# Designing a nanobody against an ABC-type transporter subunit

The target is the periplasmic subunit of an ABC-type transporter from Syntrophaceticus schinkii.

Target sequence (possibly a single domain): MIIKIASTSIPSGYEESEEAMKKKRSEIMSRPTWGKIDAVKSGKVYMLSSDIYTSPRAVVGIAYMAKWLHPELFQDVDPEAINKEFLEKFHGLELKGVWAYP

Starting nanobody, numbered sequentially along the chain: QVQLVESGGGVVQPGRSLRLSCAASGSTDDIFLEGWYRQAPGKQRELVASIFVRTGYTNYADSVKGRFTISRDNSKNTMYLQMNSLKPEDTAVYYCYAYLVYLDSEGYLHFPLYWGQGTQVTVSS

This is the structural model for those sequences.
């Protein structure tokens, strides 16, 4: 499994669309020397916003990583719902933007 | 790198309890997720329980919910599985596992996976 942190060169978070993450993932998936990597063959390549990888929002990033690593064990975990609750309760915001891709 | 050593397996009667331990050594500060798998003879390996080291968040397979409890003593780098109300279908080799996490200089997360050697649990009358 490959997880790329979207930082300054890959815009993400509340004010962003998924286009930068999508573009970067497509570039990773099409690298000539990476085609034999199991994660690339199986499509287990994910983008994660730096805004939810580090504290205080790390619980959201942990939820995404858990769901990606063990989908059967974490069937009841909904990272998007956790992020929505976080945005609403602590920031007074609706769920908007891009935090993980796909 | 980490090394994982399980202990606490044995033979018990149905309805009894066991406590498994998994001691971690090495690069233990990088451990992000730990847990237990089990494999019964002739069956596929199944996830039993997991714990996130930093948050203490836990999850369980449906087959063990309410009977098994995972916990961690972070000061000892040791994870536990308390197995109550044991049934014959809990008979398996139990493996602890650990996912480490690190971020490389190019911004990729890496999740190397380490396994213990396994400990046998047998529930029979």
């Amino acid at each position: 499994m490959i997880i790329k942190i979207a930082s300054t060169s890959i815009p993400s978070g509340y004010e962003e669309s998924e286009e930068a993450m999508k573009k970067k993932r497509s570039e990773i998936m099409s690298r000539p020397t990476w085609g034999k990597i199991d994660a690339v063959k199986s499509g287990k390549v994910y983008m994660l916003s730096s805004d939810i990888y580090t504290s205080p929002r790390a619980v959201v990033g942990i939820a995404y990583m858990a769901k990606w690593l063990h989908p059967e064990l974490f069937q009841d975990v909904d990272p998007e719902a956790i992020n929505k609750e976080f945005l609403e309760k602590f920031h007074g915001l609706e769920l908007k933007g891009v935090w993980a891709y796909p | 790198q980490v090394q994982l050593v399980e202990s606490g397996g044995g033979v018990v009667q149905p309805g009894r309890s066991l406590r498994l331990s998994c001691a971690a050594s090495g690069s233990t500060d990088d451990i992000f997720l730990e847990g237990w798998y089990r494999q019964a003879p002739g069956k596929q390996r199944e996830l039993v329980a997991s714990i996130f080291v930093r948050t203490g968040y836990t999850n369980y397979a449906d087959s063990v919910k309410g009977r098994f409890t995972i916990s961690r003593d972070n000061s000892k780098n040791t994870m536990y599985l308390q197995m109550n109300s044991l049934k014959p279908e809990d008979t398996a080799v139990y493996y602890c596992y650990a996912y480490l996490v690190y971020l490389d200089s190019e911004g990729y997360l890496h999740f190397p996976l380490y396994w213990g050697q396994g400990t046998q649990v047998t529930v029979s009358s």

All structures and binding effects described here are computed predictions, not measurements.

## CDR3 and the target's first strand

Q: The binder's G107, in CDR3, forms a backbone-to-backbone hydrogen bond with target I5. If G107→D were the only difference from the starting design, would predicted binding remain the same?

A: Yes, more or less. The aspartate keeps the backbone bond and adds a hydrogen bond to target S7. That bond may only repay the cost of taking a charged group out of water. The starting design remains the running best.

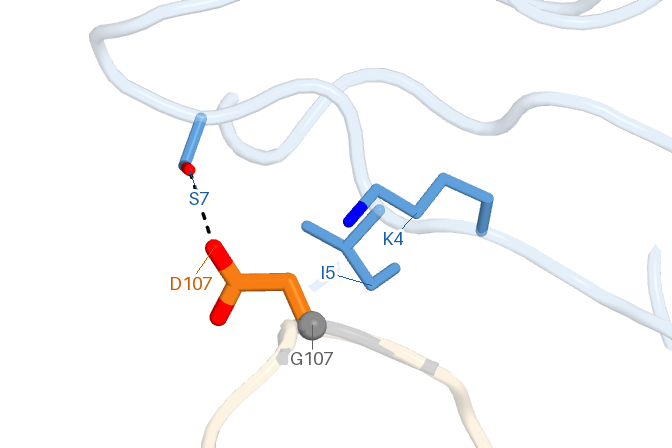
G107→D beside target K4, I5 and S7, with the old side chain in gray, the new one in orange and target residues in blue. In every panel, a dashed line is a polar contact in that particular model; the text follows the consensus of the predictions, so the two can differ.

Q: The binder's Y99, also in CDR3, rests against target L69 and H70, while G107 bonds to the backbone of I5. How is predicted binding affected by Y99→Q + G107→D?

A: Positively. Q99 stays against L69 and hydrogen-bonds to H70. D107 keeps the backbone bond, nestles against I5 and bonds to S7. Elsewhere, binder L47 loses target H70, and binder Y57 loses target F74 and V77.

Since G107→D alone changes little, the gain probably comes from Q99 or from the combination. A flexible amide may suit the histidine better than a bulky ring does. Both substitutions enter the running best.

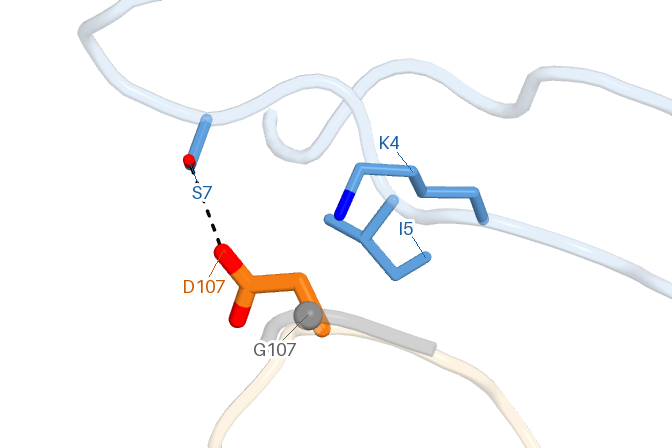
The G107→D substitution of this pair, with target K4, I5 and S7.

Q: The binder's L109, in CDR3, bonds to the backbone of target I3 and sets its side chain among I3, I5 and Y53. What verdict would you give L109→Y for binding the target?

A: Strongly unfavorable; predicted binding goes far down. The candidate has no reliable bound structure, so its contacts cannot be read. A rigid, hydroxyl-tipped ring is probably too large for this mostly nonpolar space. L109 stays.

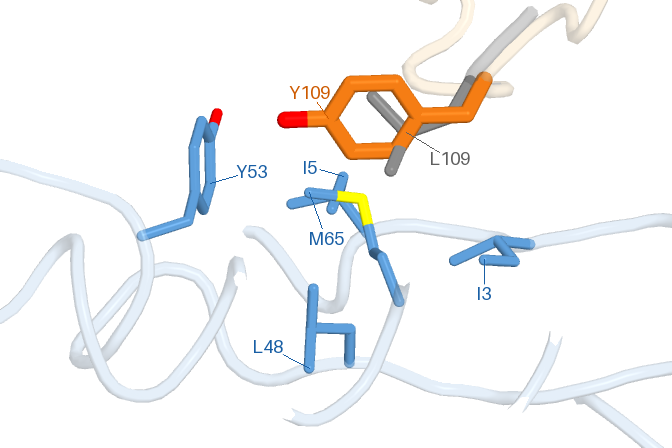
L109→Y with target I3, I5, L48, Y53 and M65.

Q: The binder's E106, in CDR3, holds target K4 through a backbone hydrogen bond. What's the binding verdict on E106→D?

A: Indifferent: no real change is predicted. D106 makes the same bond, which plausibly cares little about side-chain length. Binder N59 gains contact with target L73, while binder F32 and L103 lose target L69 and Y53, respectively. The running best keeps E106.

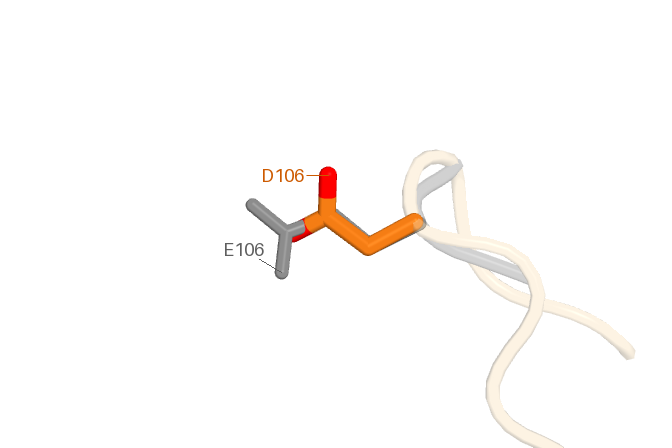
E106→D, with no target residue near enough to be drawn.

## CDR2 near the target's L73 and F74

Q: The binder's S50, in CDR2, only grazes target F74. If S50→K were the only difference from the running best, would predicted binding remain the same?

A: No, it would decrease. The lysine merely brushes target L73. A long, charged side chain likely pays a price beside these hydrophobic residues, where it finds no compensating partner. S50 is kept.

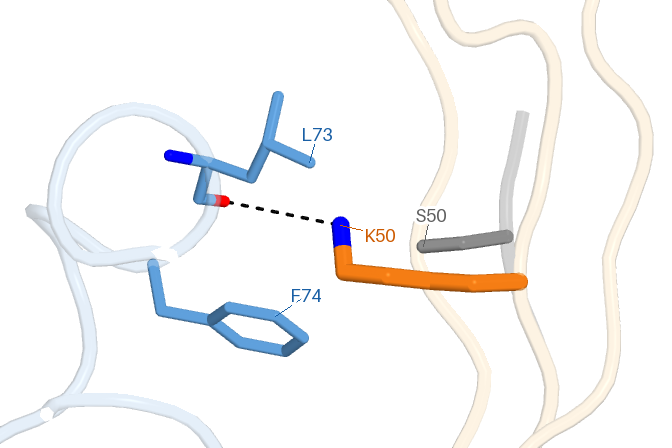
S50→K beside target L73 and F74.

## CDR3 and CDR1 between the strand and the helices

Q: The binder's Y108, in CDR3, lies against target I2, K4 and W34 and hydrogen-bonds to R31. How is predicted binding affected by Y108→N?

A: Very negatively, and no trustworthy bound arrangement emerges. Asparagine can form hydrogen bonds, but it lacks tyrosine's reach and broad face. It probably cannot cover I2 and W34 or extend to R31. Y108 stays.

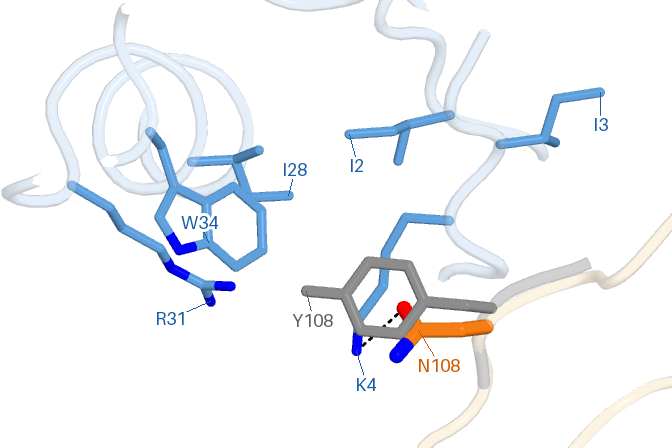
Y108→N with target I2, I3, K4, I28, R31 and W34.

Q: The binder's L103, in CDR3, leans on target I5 and Y53. What verdict would you give L103→S for binding the target?

A: Favorable; predicted binding goes up. Yet the serine only skims Y53, and binder F32 loses target L69, so the contacts do not explain the gain. Perhaps a smaller residue lets the loop settle more comfortably. S103 joins the running best.

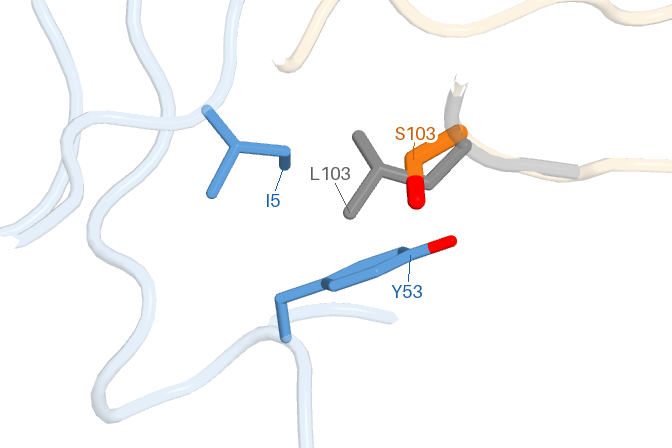
L103→S beside target I5 and Y53.

Q: The binder's F32, in CDR1, now covers I62, M65 and A66 on a target helix, and its Y102, in CDR3, lightly touches target Y53. What's the binding verdict on F32→V + Y102→F?

A: Unfavorable: weaker binding is predicted. V32 makes no lasting contact, and F102 is as marginal as the tyrosine was. Binder V101 gains target M65 and binder S103 gains a backbone hydrogen bond with target Y53, but binder R54 loses target I62.

Removing the ring from the hydrophobic helix face is a plausible cause, though neither substitution is tested alone. Both are dropped.

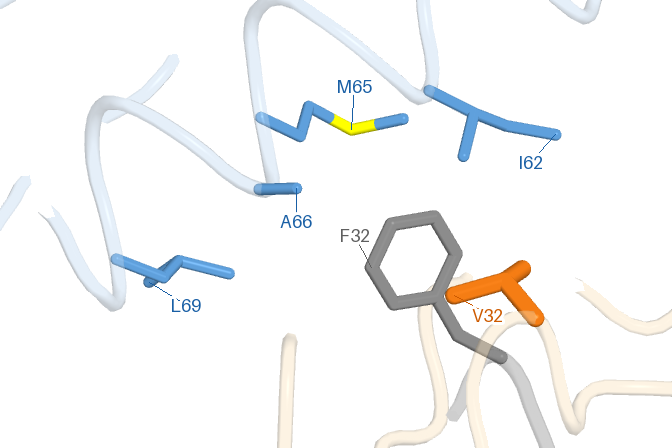
The F32→V substitution of this pair, with target I62, M65, A66 and L69.

Q: With S103 in place, the binder's E106 still has its backbone hydrogen bond to target K4. If E106→D were the only difference from this running best, would predicted binding remain the same?

A: Yes, essentially. The bond survives again, supporting the idea that the backbone matters more here than the choice of acid. E106 is retained.

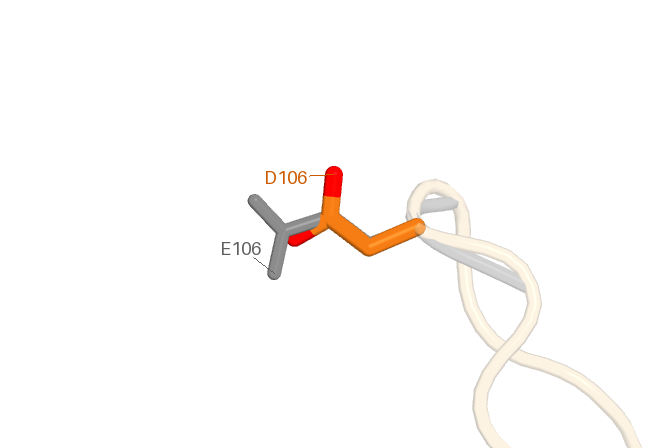
E106→D, with no target residue within drawing range.

Q: The binder's V101, in CDR3, is in faint contact with target Y53, M65 and L69. How is predicted binding affected by V101→A?

A: It isn't, really. A101 settles against M65, while binder F32 trades target I62 and M65 for L69. The hydrophobic contacts seem to be redistributed with no net benefit, and V101 stays.

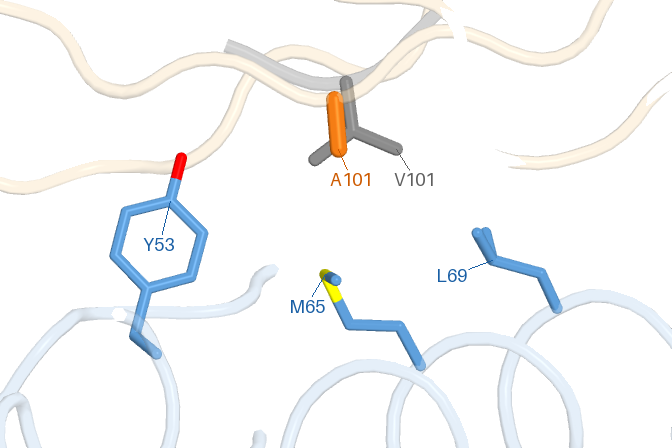
V101→A with target Y53, M65 and L69.

Q: In the binder's CDR1, F32 sits against target I62, M65 and A66, and L33 against target F74. What verdict would you give F32→Y + L33→V for binding the target?

A: Strongly unfavorable; predicted binding drops a long way. Y32 only grazes the same helix residues, and V33 has no consistent contact. A hydroxyl may be unwelcome on this nonpolar surface, and valine may be too short to reach F74. Either or both could be responsible, and neither is kept.

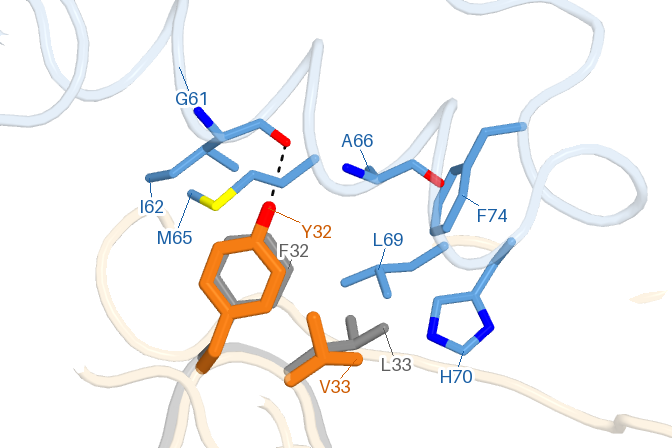
F32→Y + L33→V with target residues including I62, M65, A66 and F74.

## Around the target's I62–F74 stretch

Q: The binder's T55, in CDR2, just brushes target I62. What's the binding verdict on T55→D?

A: Indifferent: predicted binding hardly moves. The aspartate makes no persistent contact. It probably faces water at the rim of the interface, where a charge costs little and earns little. T55 remains.

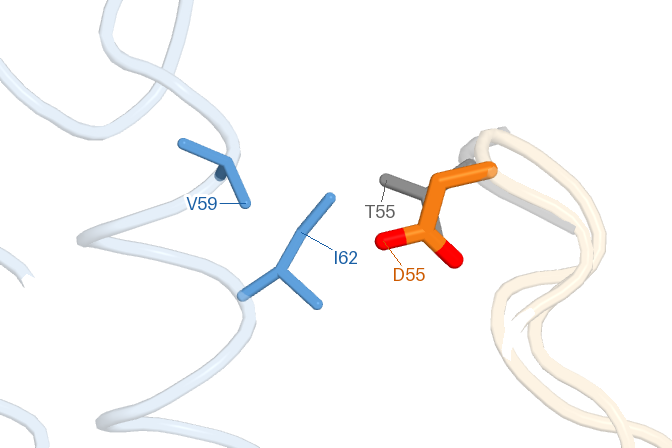
T55→D near target V59 and I62.

Q: The binder's F111, in CDR3, is tucked against target M1, I3 and L69. If F111→Y were the only difference from the running best, would predicted binding remain the same?

A: No, it would decrease sharply, and the candidate cannot be placed on the target with confidence. The only addition is a hydroxyl, which likely finds neither room nor a hydrogen-bond partner among these nonpolar side chains. F111 stays.

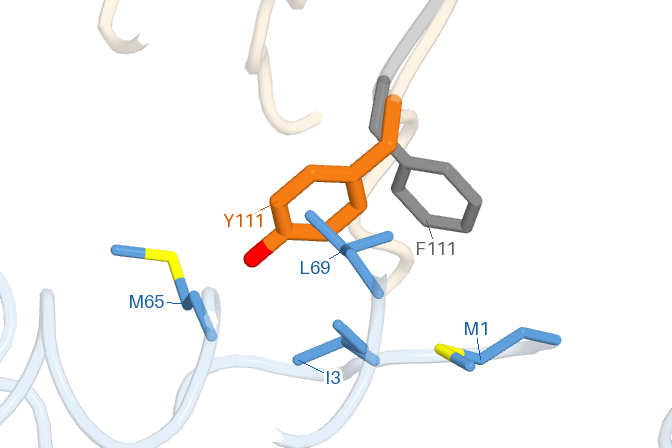
F111→Y laid onto the earlier design's pose, with target M1, I3, M65 and L69.

Q: The binder's L33 meets target F74, and its S103 is barely within reach of target Y53. How is predicted binding affected by L33→V + S103→G?

A: Negatively. V33 has only a light touch on target H70, and G103 still skims Y53. Binder T55 and Y57 gain target I62 and F74, respectively.

This is another losing candidate that contains V33, which casts suspicion on the shorter side chain. However, glycine could also make CDR3 too flexible, and the effects cannot be separated. The running best is unchanged.

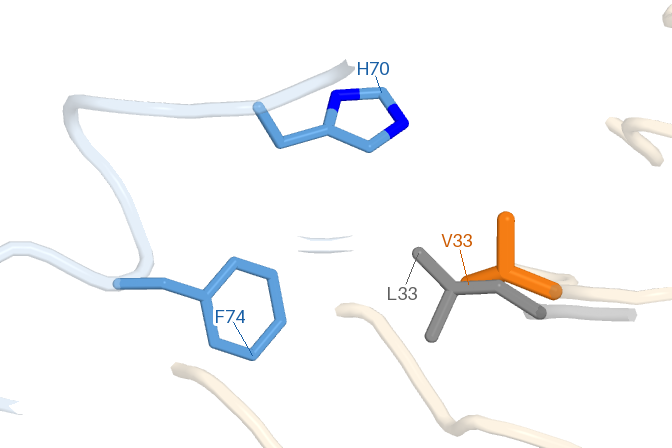
The L33→V substitution of this pair, with target H70 and F74.

Q: The binder's F52, in CDR2, presses against target I62, A66 and F74. What verdict would you give F52→L for binding the target?

A: Strongly favorable; predicted binding rises greatly. Leucine reaches the same target residues. Binder T55 now meets target I62 and binder Y57 meets target F74 and V77, although binder L33 loses F74.

The smaller, more adaptable side chain probably fills the hydrophobic site while letting the rest of CDR2 draw closer. L52 becomes part of the running best.

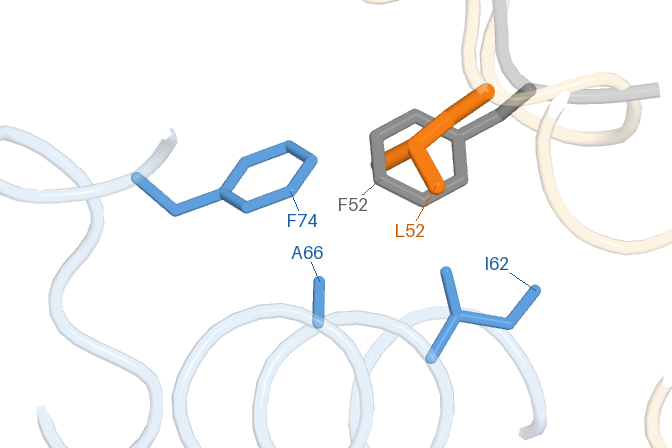
F52→L with target I62, A66 and F74.

Q: The binder's L33 now rests on target H70, and L52 on target I62, A66 and F74. What's the binding verdict on L33→A + L52→F?

A: Unfavorable: much weaker binding is predicted. A33 holds no stable contact, F52 keeps A66 and F74 but misses I62, and binder Y57 loses target V77. Restoring phenylalanine undoes a large gain already seen on its own, so it likely explains much of the drop. Alanine's share is unknown, and neither substitution is kept.

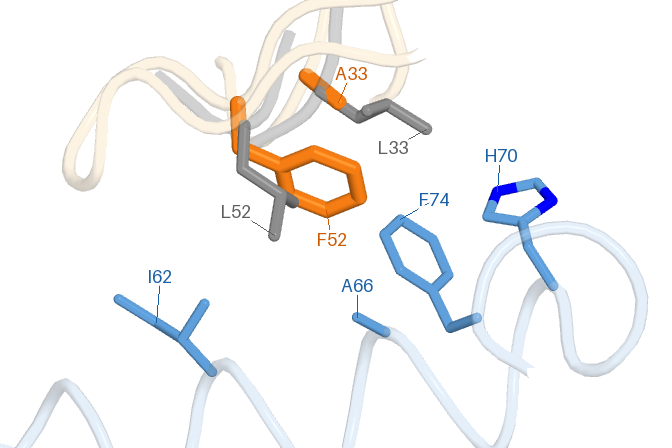
L33→A + L52→F with target I62, A66, H70 and F74.

## The best design and what the target wants

The best design overall carries F52→L + Y99→Q + L103→S + G107→D. It is predicted to bind far better than the starting nanobody, with a confidently modelled interface.

Its sequence: QVQLVESGGGVVQPGRSLRLSCAASGSTDDIFLEGWYRQAPGKQRELVASILVRTGYTNYADSVKGRFTISRDNSKNTMYLQMNSLKPEDTAVYYCYAQLVYSDSEDYLHFPLYWGQGTQVTVSS

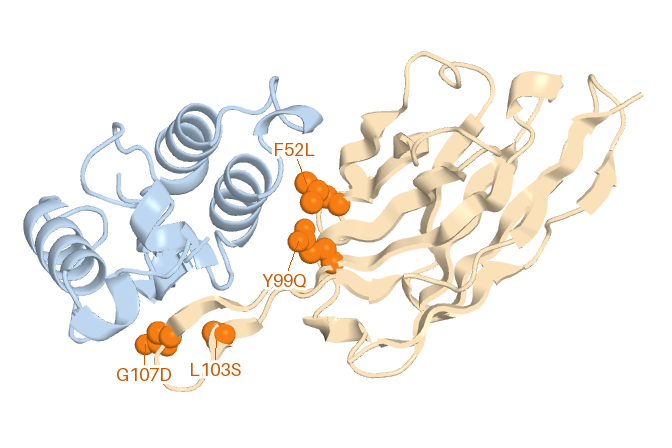
The whole final complex, with the target in pale blue, the binder in pale orange and side chains that differ from the start as orange spheres.

Along the target's first strand, the predictions favor a CDR3 that hydrogen-bonds to the backbones of I3 and I5 and carries closely fitted side chains. They favor tyrosine at binder 108 to span target I2, K4, R31 and W34, leucine at 109 against I3, I5 and Y53, and phenylalanine at 111 against M1, I3 and L69. Asparagine at 108 and tyrosine at 109 or 111 are the clearest things to avoid.

On the target's I62–F74 stretch, they favor hydrophobic side chains of matching size, especially leucine over phenylalanine at binder 52. F32 and L33 look worth keeping, though they are only changed in paired substitutions. Glutamine at binder 99, tested alongside D107, appears to suit target H70.

Serine is preferred to leucine at binder 103, and to lysine at 50. Binder positions 55, 101, 106 and 107 tolerate the substitutions tried, with little predicted gain from any of them alone.